User: My target is YunG, a protein from Alphaproteobacteria, or possibly one domain of it.

Target sequence: MRLNPADFGRLIGQCWSLDTASTYSLANPASGQCSVTALVAQDHLGGELAKTRVGDAWHFYNLINGERFDFTASQFNQPISYDDTLTGRDDALTDTTPGQYEALAEALYRVR

Starting minibinder, 63 residues: QTLKELFKEAVRKVKANGKDEEVMRRARRIFFAMEHIEREGLKPGSPQYEWYMEVIRLLIAKL

Backbone model:
């Protein structure tokens, strides 16, 4: 079955854990998940990786068929500004480990 | 351990265990990662190459 962005977003939220980001919590499951989620989203949906500055950190998300998808926007208490600065996997992977990526990818396959 | 050596190990394990649905799912993810390395021209020693090699090792360990 091929996923669309809405279905991906619904499923990926079920997959976040301490194994996919060290700042995970029940109160904020998307915390710390932006880079690993953007990588897995690109694996399944294609498109480009993008980033914006949030405080003193980069926030990663996806541009798919010209449309912005921030699957981890729920981690923020207020709307953020999106610069849509194009980037690549080499940038996003610096914020995640192979183990965190593998854990998220595996969890998604189990719920699909 | 080289990409070619990992490929041979993955094929061997899949042939030995390949009727298991979980093994086949992991095999597809392994070969997808290997194809990505080759398609993007990632070089041994580069951060991106080594990152994906570790993903592949993790998956092979679960075969």
């Amino acid at each position: 079955m091929r996923l669309n962005p809405a279905d991906f977003g619904r499923l990926i939220g079920q997959c976040w854990s301490l194994d996919t980001a060290s700042t995970y919590s029940l109160a904020n499951p998307a915390s710390g998940q932006c880079s690993v989620t953007a990588l897995v989203a690109q694996d399944h949906l294609g498109g480009e990786l993008a980033k914006t500055r949030v405080g003193d950190a980069w926030h990663f998300y996806n541009l798919i068929n010209g449309e912005r998808f921030d699957f981890t926007a729920s981690q923020f208490n207020q709307p953020i500004s999106y610069d849509d600065t194009l980037t690549g996997r080499d940038d996003a992977l610096t914020d995640t480990t192979p183990g965190q990526y593998e854990a998220l990818a595996e969890a998604l396959y189990r719920v699909r | 351990q080289t990409l070619k050596e990992l490929f041979k190990e993955a094929v061997r394990k899949v042939k030995a265990n390949g009727k298991d649905e979980e093994v086949m799912r992991r095999a597809r993810r392994i070969f997808f990662a290997m194809e990505h390395i080759e398609r993007e021209g990632l070089k041994p020693g580069s951060p991106q190459y080594e990152w994906y090699m570790e993903v592949i090792r993790l998956l092979i360990a679960k075969l």

What is the site like?

Model: It is mostly helical. Binder helix 3 lies across target L93, P98 and Y101, while helix 2 faces the target's acidic E102 and E106. All structures and outcomes here are computed predictions, not measurements. Below, residues belong to the binder unless marked as the target's.

User: What do W51->L and E54->M do?

Model: W51 rests against target L93, T97, P98 and Y101 and hydrogen-bonds to the target's T96 backbone; E54 touches target P98. The mutant is predicted to be damaging. No reliable pose emerges, perhaps because leucine lacks tryptophan's broad ring and hydrogen-bond donor.

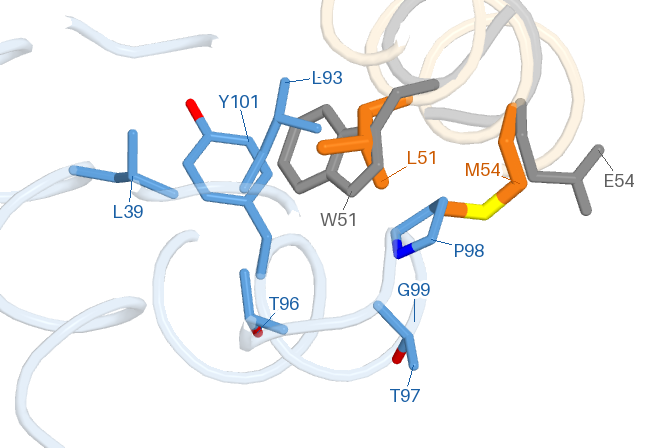
W51->L and E54->M overlaid on the earlier pose near target L93, P98 and Y101, with old side chains gray, new ones orange and target residues blue. Dashes in these pictures mark polar contacts in a single prediction; the text goes by what most predictions agree on, which may be fewer bonds.

User: And V55->W with L58->H?

Model: V55 contacts target P98 and Y101, and L58 target P98 and E102. Predicted binding is reduced. The binder's placement becomes uncertain, possibly because two rings crowd this patch.

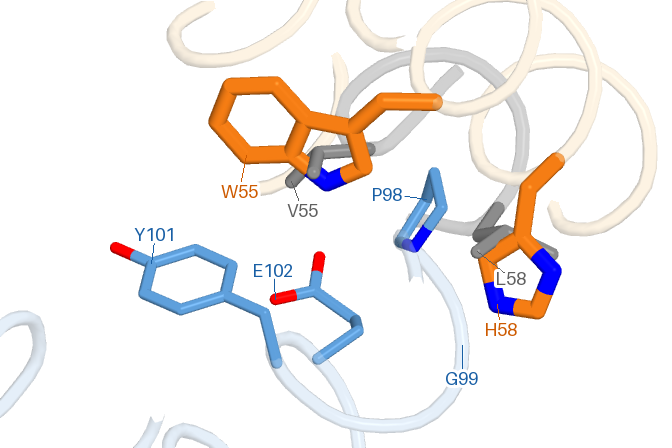
V55->W and L58->H beside target P98, Y101 and E102.

User: What about F32->R with V55->L?

Model: F32 grazes target D43, and V55 meets target P98 and Y101. Predicted binding is greatly improved, making this the best design so far. L55 sits against target Y101, R32 has no lasting partner, and R25 gains a salt bridge to target E106. Leucine may fill the space better, and arginine may suit the acidic surface, but their effects cannot be separated.

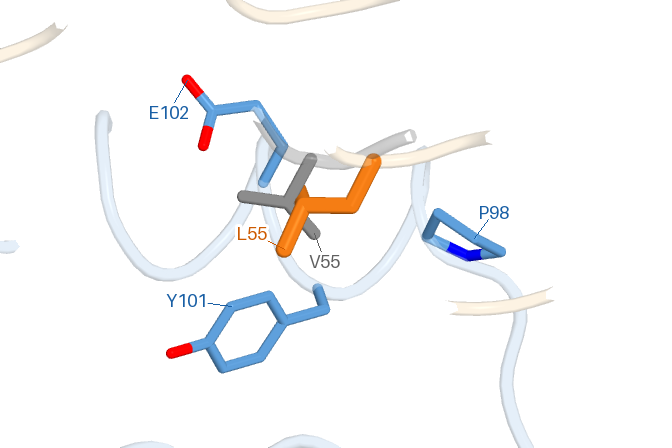
V55->L beside target P98, Y101 and E102.

User: From there, Q48->Y and L55->M?

Model: Q48 leans on target D90, and L55 on target Y101. The pair is predicted to be very damaging. Without a dependable pose, the cause is unclear.

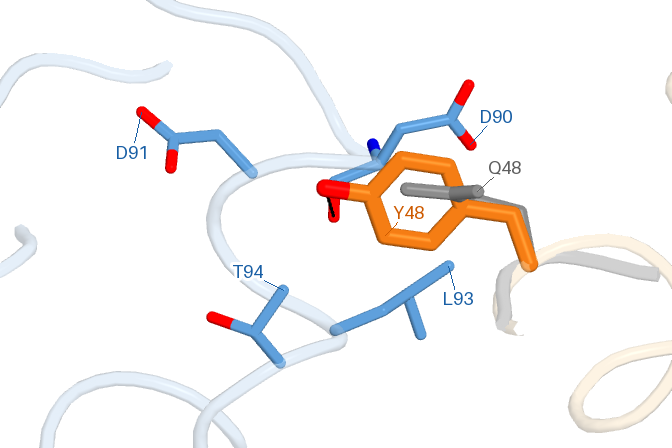
Q48->Y near target D90 and L93.

User: How about R26->V and Y52->Q?

Model: R26 forms a salt bridge with target E106, close to the like-charged target R110; Y52 touches target L93. Predicted binding is unchanged, and neither change is kept. V26 loses contact and Q52 only brushes target L93, but K62 now pairs with target E106, which may compensate.

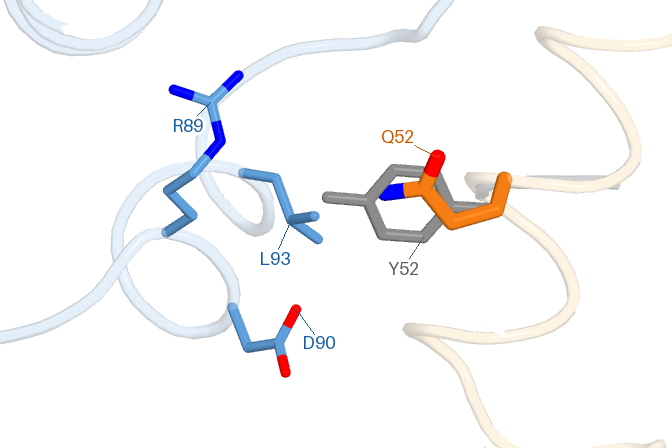
Y52->Q near target R89, D90 and L93.

User: What happens with L55->R and L58->R?

Model: These leucines cover target Y101 and P98, respectively. Predicted binding is sharply reduced. The binder finds no convincing position, probably because burying charges against these rings is costly, even with an acid nearby.

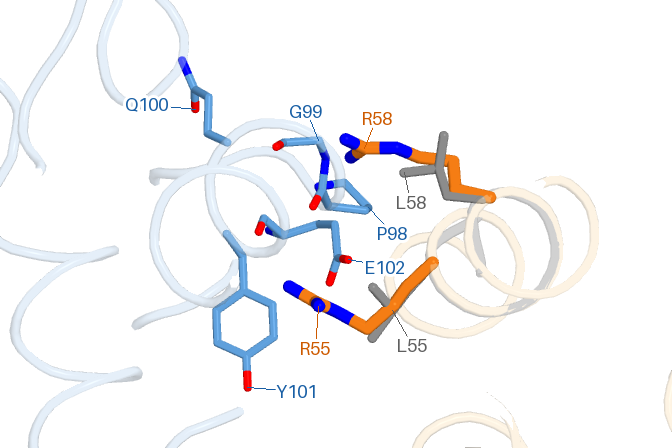
L55->R and L58->R overlaid on the earlier pose near target P98, Y101 and E102.

User: And Q48->T with L59->I?

Model: Q48 contacts target D90, while L59 hardly reaches target E102. This is predicted to be advantageous and becomes the best design so far. T48 retains its contact, I59 settles against target E102, and R32 gains a salt bridge to target D43. Both new side chains branch near the backbone, which may give a snugger fit.

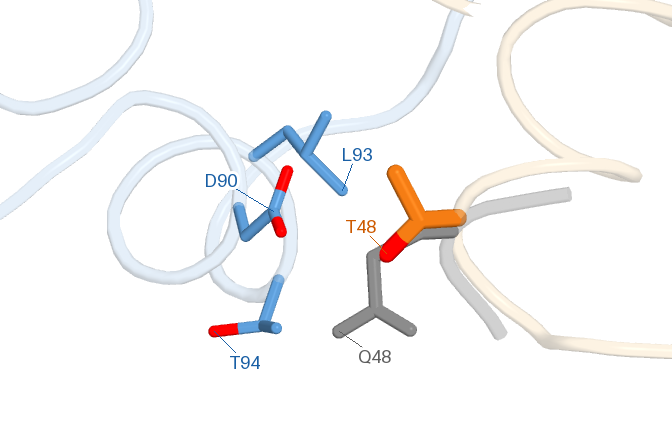
Q48->T near target D90, L93 and T94.

User: On that design, R26->V and E54->M?

Model: R26 pairs with target E106, and E54 lies against target P98. Predicted binding is reduced. M54 still touches that proline, but V26 has no partner and R32's bridge to target D43 disappears. Losing these charge pairs without a replacement may explain it.

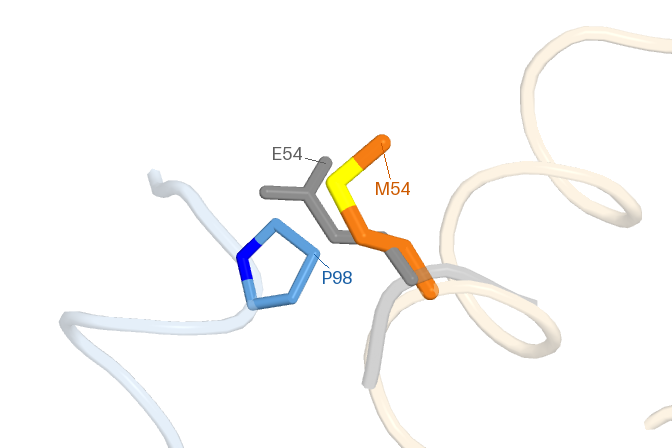
E54->M beside target P98.

User: What of K4->E and I59->V?

Model: K4, in helix 1, makes no lasting contact; I59 touches target E102. The changes are predicted to be tolerated, without gain, and are not carried forward. E4 stays off the interface and V59 still reaches target E102, so a smaller branched residue seems sufficient.

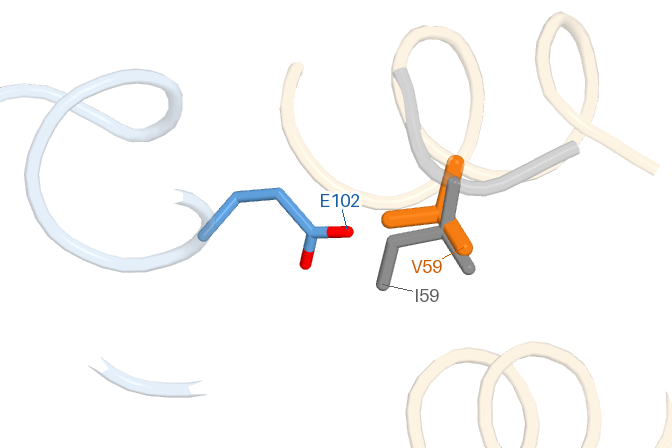
I59->V beside target E102.

User: And L55->F with K62->R?

Model: L55 meets target Y101, and K62 forms a salt bridge with target E102. This mutant is predicted to be damaging. F55 spreads across target P98, Y101 and E102, but R62 scarcely touches that glutamate, L58 leaves target P98, and R32 leaves target D43. The ring may gain contact at its neighbors' expense.

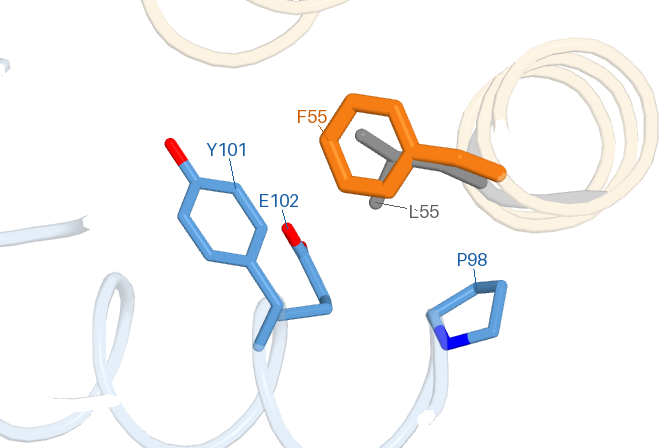
L55->F beside target P98, Y101 and E102.

User: How do R25->Q and L55->Y fare?

Model: R25 rests on target Y109, and L55 on target Y101. Predicted binding is reduced. Both contacts survive and Y55 also reaches target E102, so the contacts do not explain the loss.

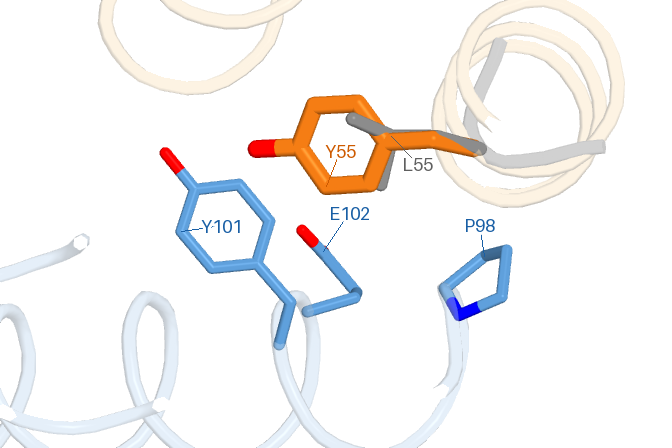
L55->Y beside target P98, Y101 and E102.

User: What about R26->Y and W51->Y?

Model: R26 pairs with target E106. W51 nestles among target L93, T97, P98 and Y101, hydrogen-bonding to the backbone at target L93 and T96. The mutant is predicted to be severely damaging, with no trustworthy pose. Tyrosine probably cannot reproduce tryptophan's shape and bonding geometry, though removing R26's charge may also matter.

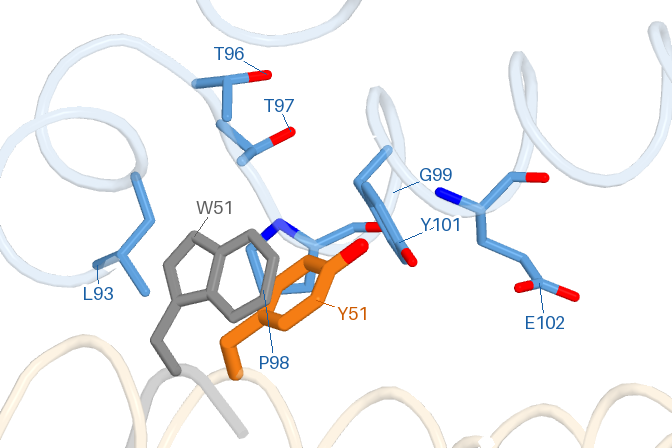
W51->Y overlaid on the earlier pose near target L93, T96, P98 and Y101.

User: And E22->A with R25->A?

Model: E22 has no stable contact, and R25 lies against target Y109. The pair is predicted to be highly advantageous and is now the best design so far. Both alanines touch target Y109, which also hydrogen-bonds to A22's backbone. H36 bonds to target D43 as R32's salt bridge lapses, and L55 adds target P98 and E102. Short, helix-favoring side chains probably let helix 2 approach the tyrosine more closely.

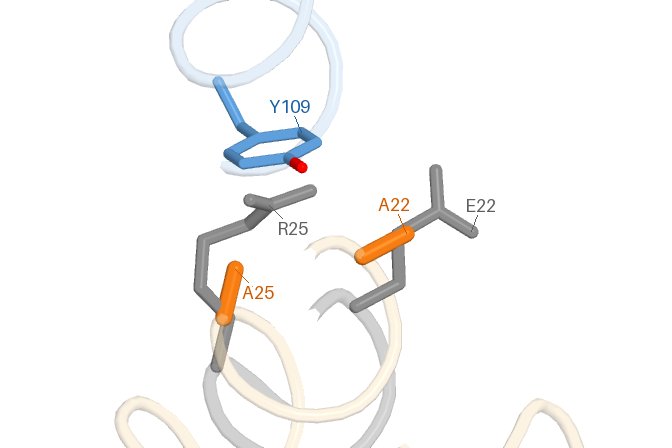
E22->A and R25->A beside target Y109.

User: From that design, R32->A and H36->Y?

Model: R32 touches target D43; H36 hydrogen-bonds to it and contacts target R89. Predicted binding is essentially unchanged, so the best design so far stands. Y36 keeps target R89, but neither new residue holds target D43, suggesting those contacts are dispensable.

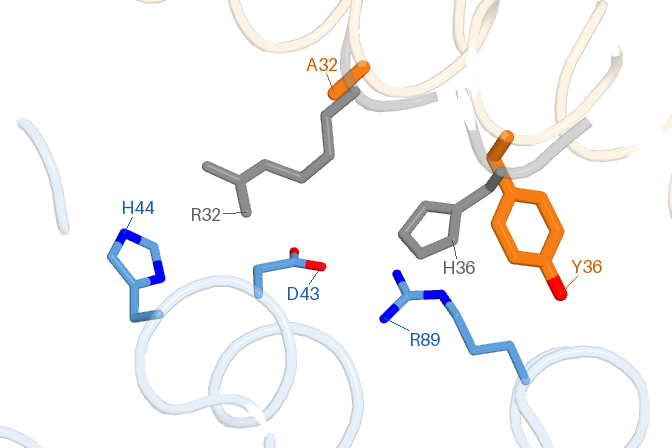
R32->A and H36->Y near target D43, H44 and R89.

User: What about R26->N and R32->H?

Model: R26 bridges to target E106, and R32 leans on target D43. Predicted binding is greatly reduced. N26 loses contact, H32 only skims target D43, and R29 also lets go of target E106. Since position 32 accepted alanine, suspicion falls on asparagine, which is uncharged and a poor helix former.

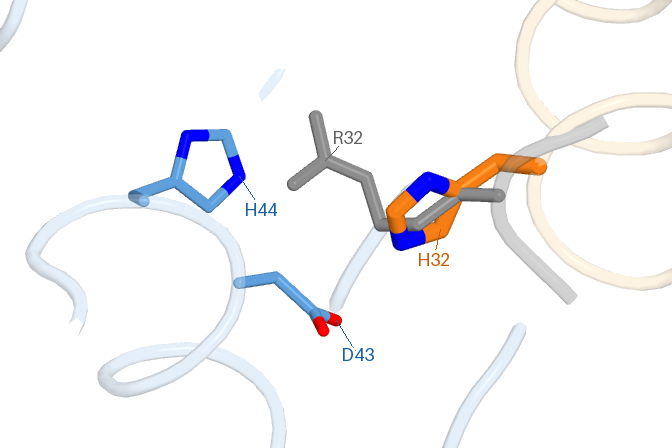
R32->H near target D43 and H44.

User: And A22->K with L55->W?

Model: A22 sits against target Y109, and L55 against target P98, Y101 and E102. Together the changes are predicted to be very damaging. The pose becomes uncertain; either larger side chain could obstruct a close fit.

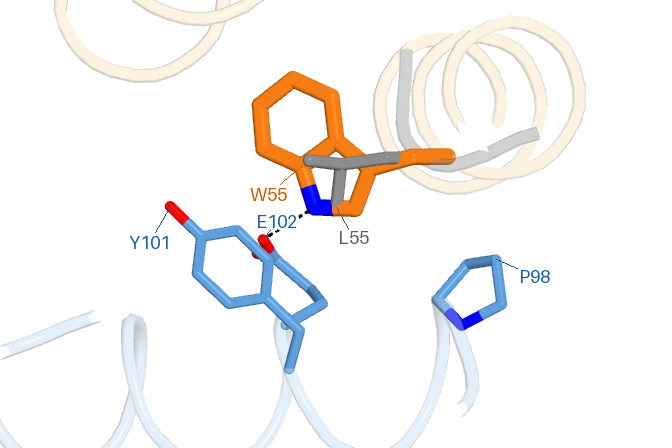
L55->W beside target P98, Y101 and E102.

User: How about A22->P and E54->I?

Model: A22 touches and hydrogen-bonds to target Y109, while E54 contacts target P98. Predicted binding is reduced. Both replacements retain their packing, but the backbone bond is gone, as is H36's bond to target D43. Proline's constrained backbone, which lacks an amide hydrogen, may be responsible.

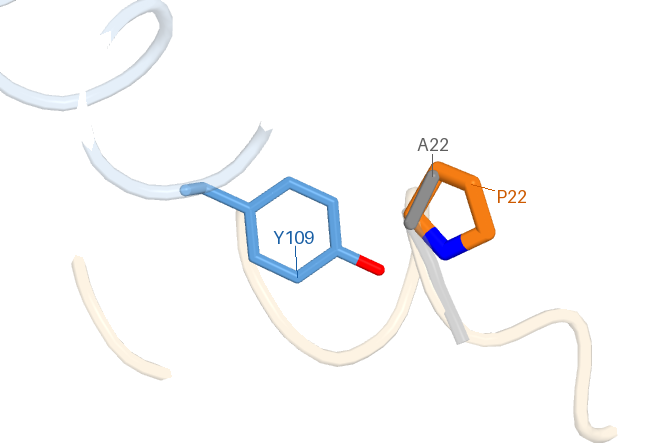
A22->P beside target Y109.

User: What do R26->N and Y52->W do?

Model: R26 pairs with target E106; Y52 hydrogen-bonds to target R89 and touches target L93. They are predicted to be strongly damaging. W52 contacts target R89 and L93 and bonds to target D90, yet neither N26 nor R29 holds target E106. That loss accompanies both asparagine mutants, making it a likely cause.

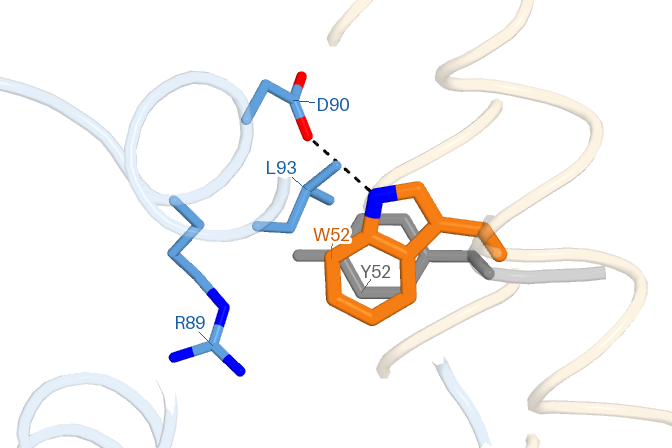
Y52->W near target R89, D90 and L93.

User: And A22->F with I59->H?

Model: A22 meets target Y109, and I59 target E102. Predicted binding is much reduced. F22 touches target Y109 and R110 without the backbone bond. H59 stays against target E102, but R29's salt bridge to it breaks. The rings may displace helix 2.

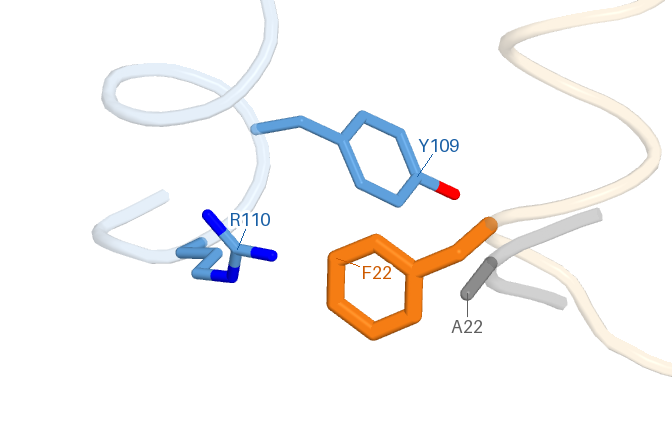
A22->F beside target Y109 and R110.

User: Which design is best overall?

Model: The one carrying E22->A, R25->A, F32->R, Q48->T, V55->L and L59->I, whose predicted binding is greatly improved over the start, with a confidently modelled interface.

Final sequence: QTLKELFKEAVRKVKANGKDEAVMARARRIFRAMEHIEREGLKPGSPTYEWYMELIRLIIAKL

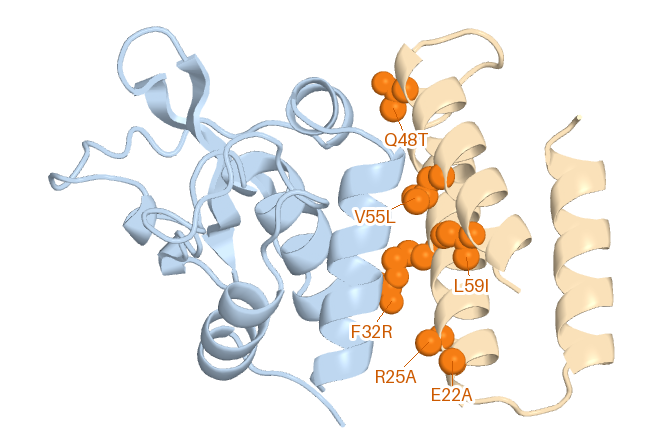
The whole final complex, with the target pale blue, the binder pale orange and side chains that differ from the start as orange spheres.

User: What does this target want from a binder?

Model: Changes came in pairs, so individual preferences are inferences. On helix 3, the predictions favor W51 against target L93, P98 and Y101, bonded to the target's T96 backbone. They favor medium aliphatic side chains alongside it: leucine at 55 and 58, and isoleucine or valine at 59. T48, Y52 and E54 complete that face.

On helix 2, they favor alanines at 22 and 25 against target Y109. R26 and R29, with K62 from helix 3, supply positive charge for target E102 and E106. Positions 32 and 36 appear more forgiving.

The predictions argue against replacing W51, aromatic or charged residues at 55, bulk or proline at 22, asparagine at 26, and giving up salt bridges to the target's glutamates without a substitute.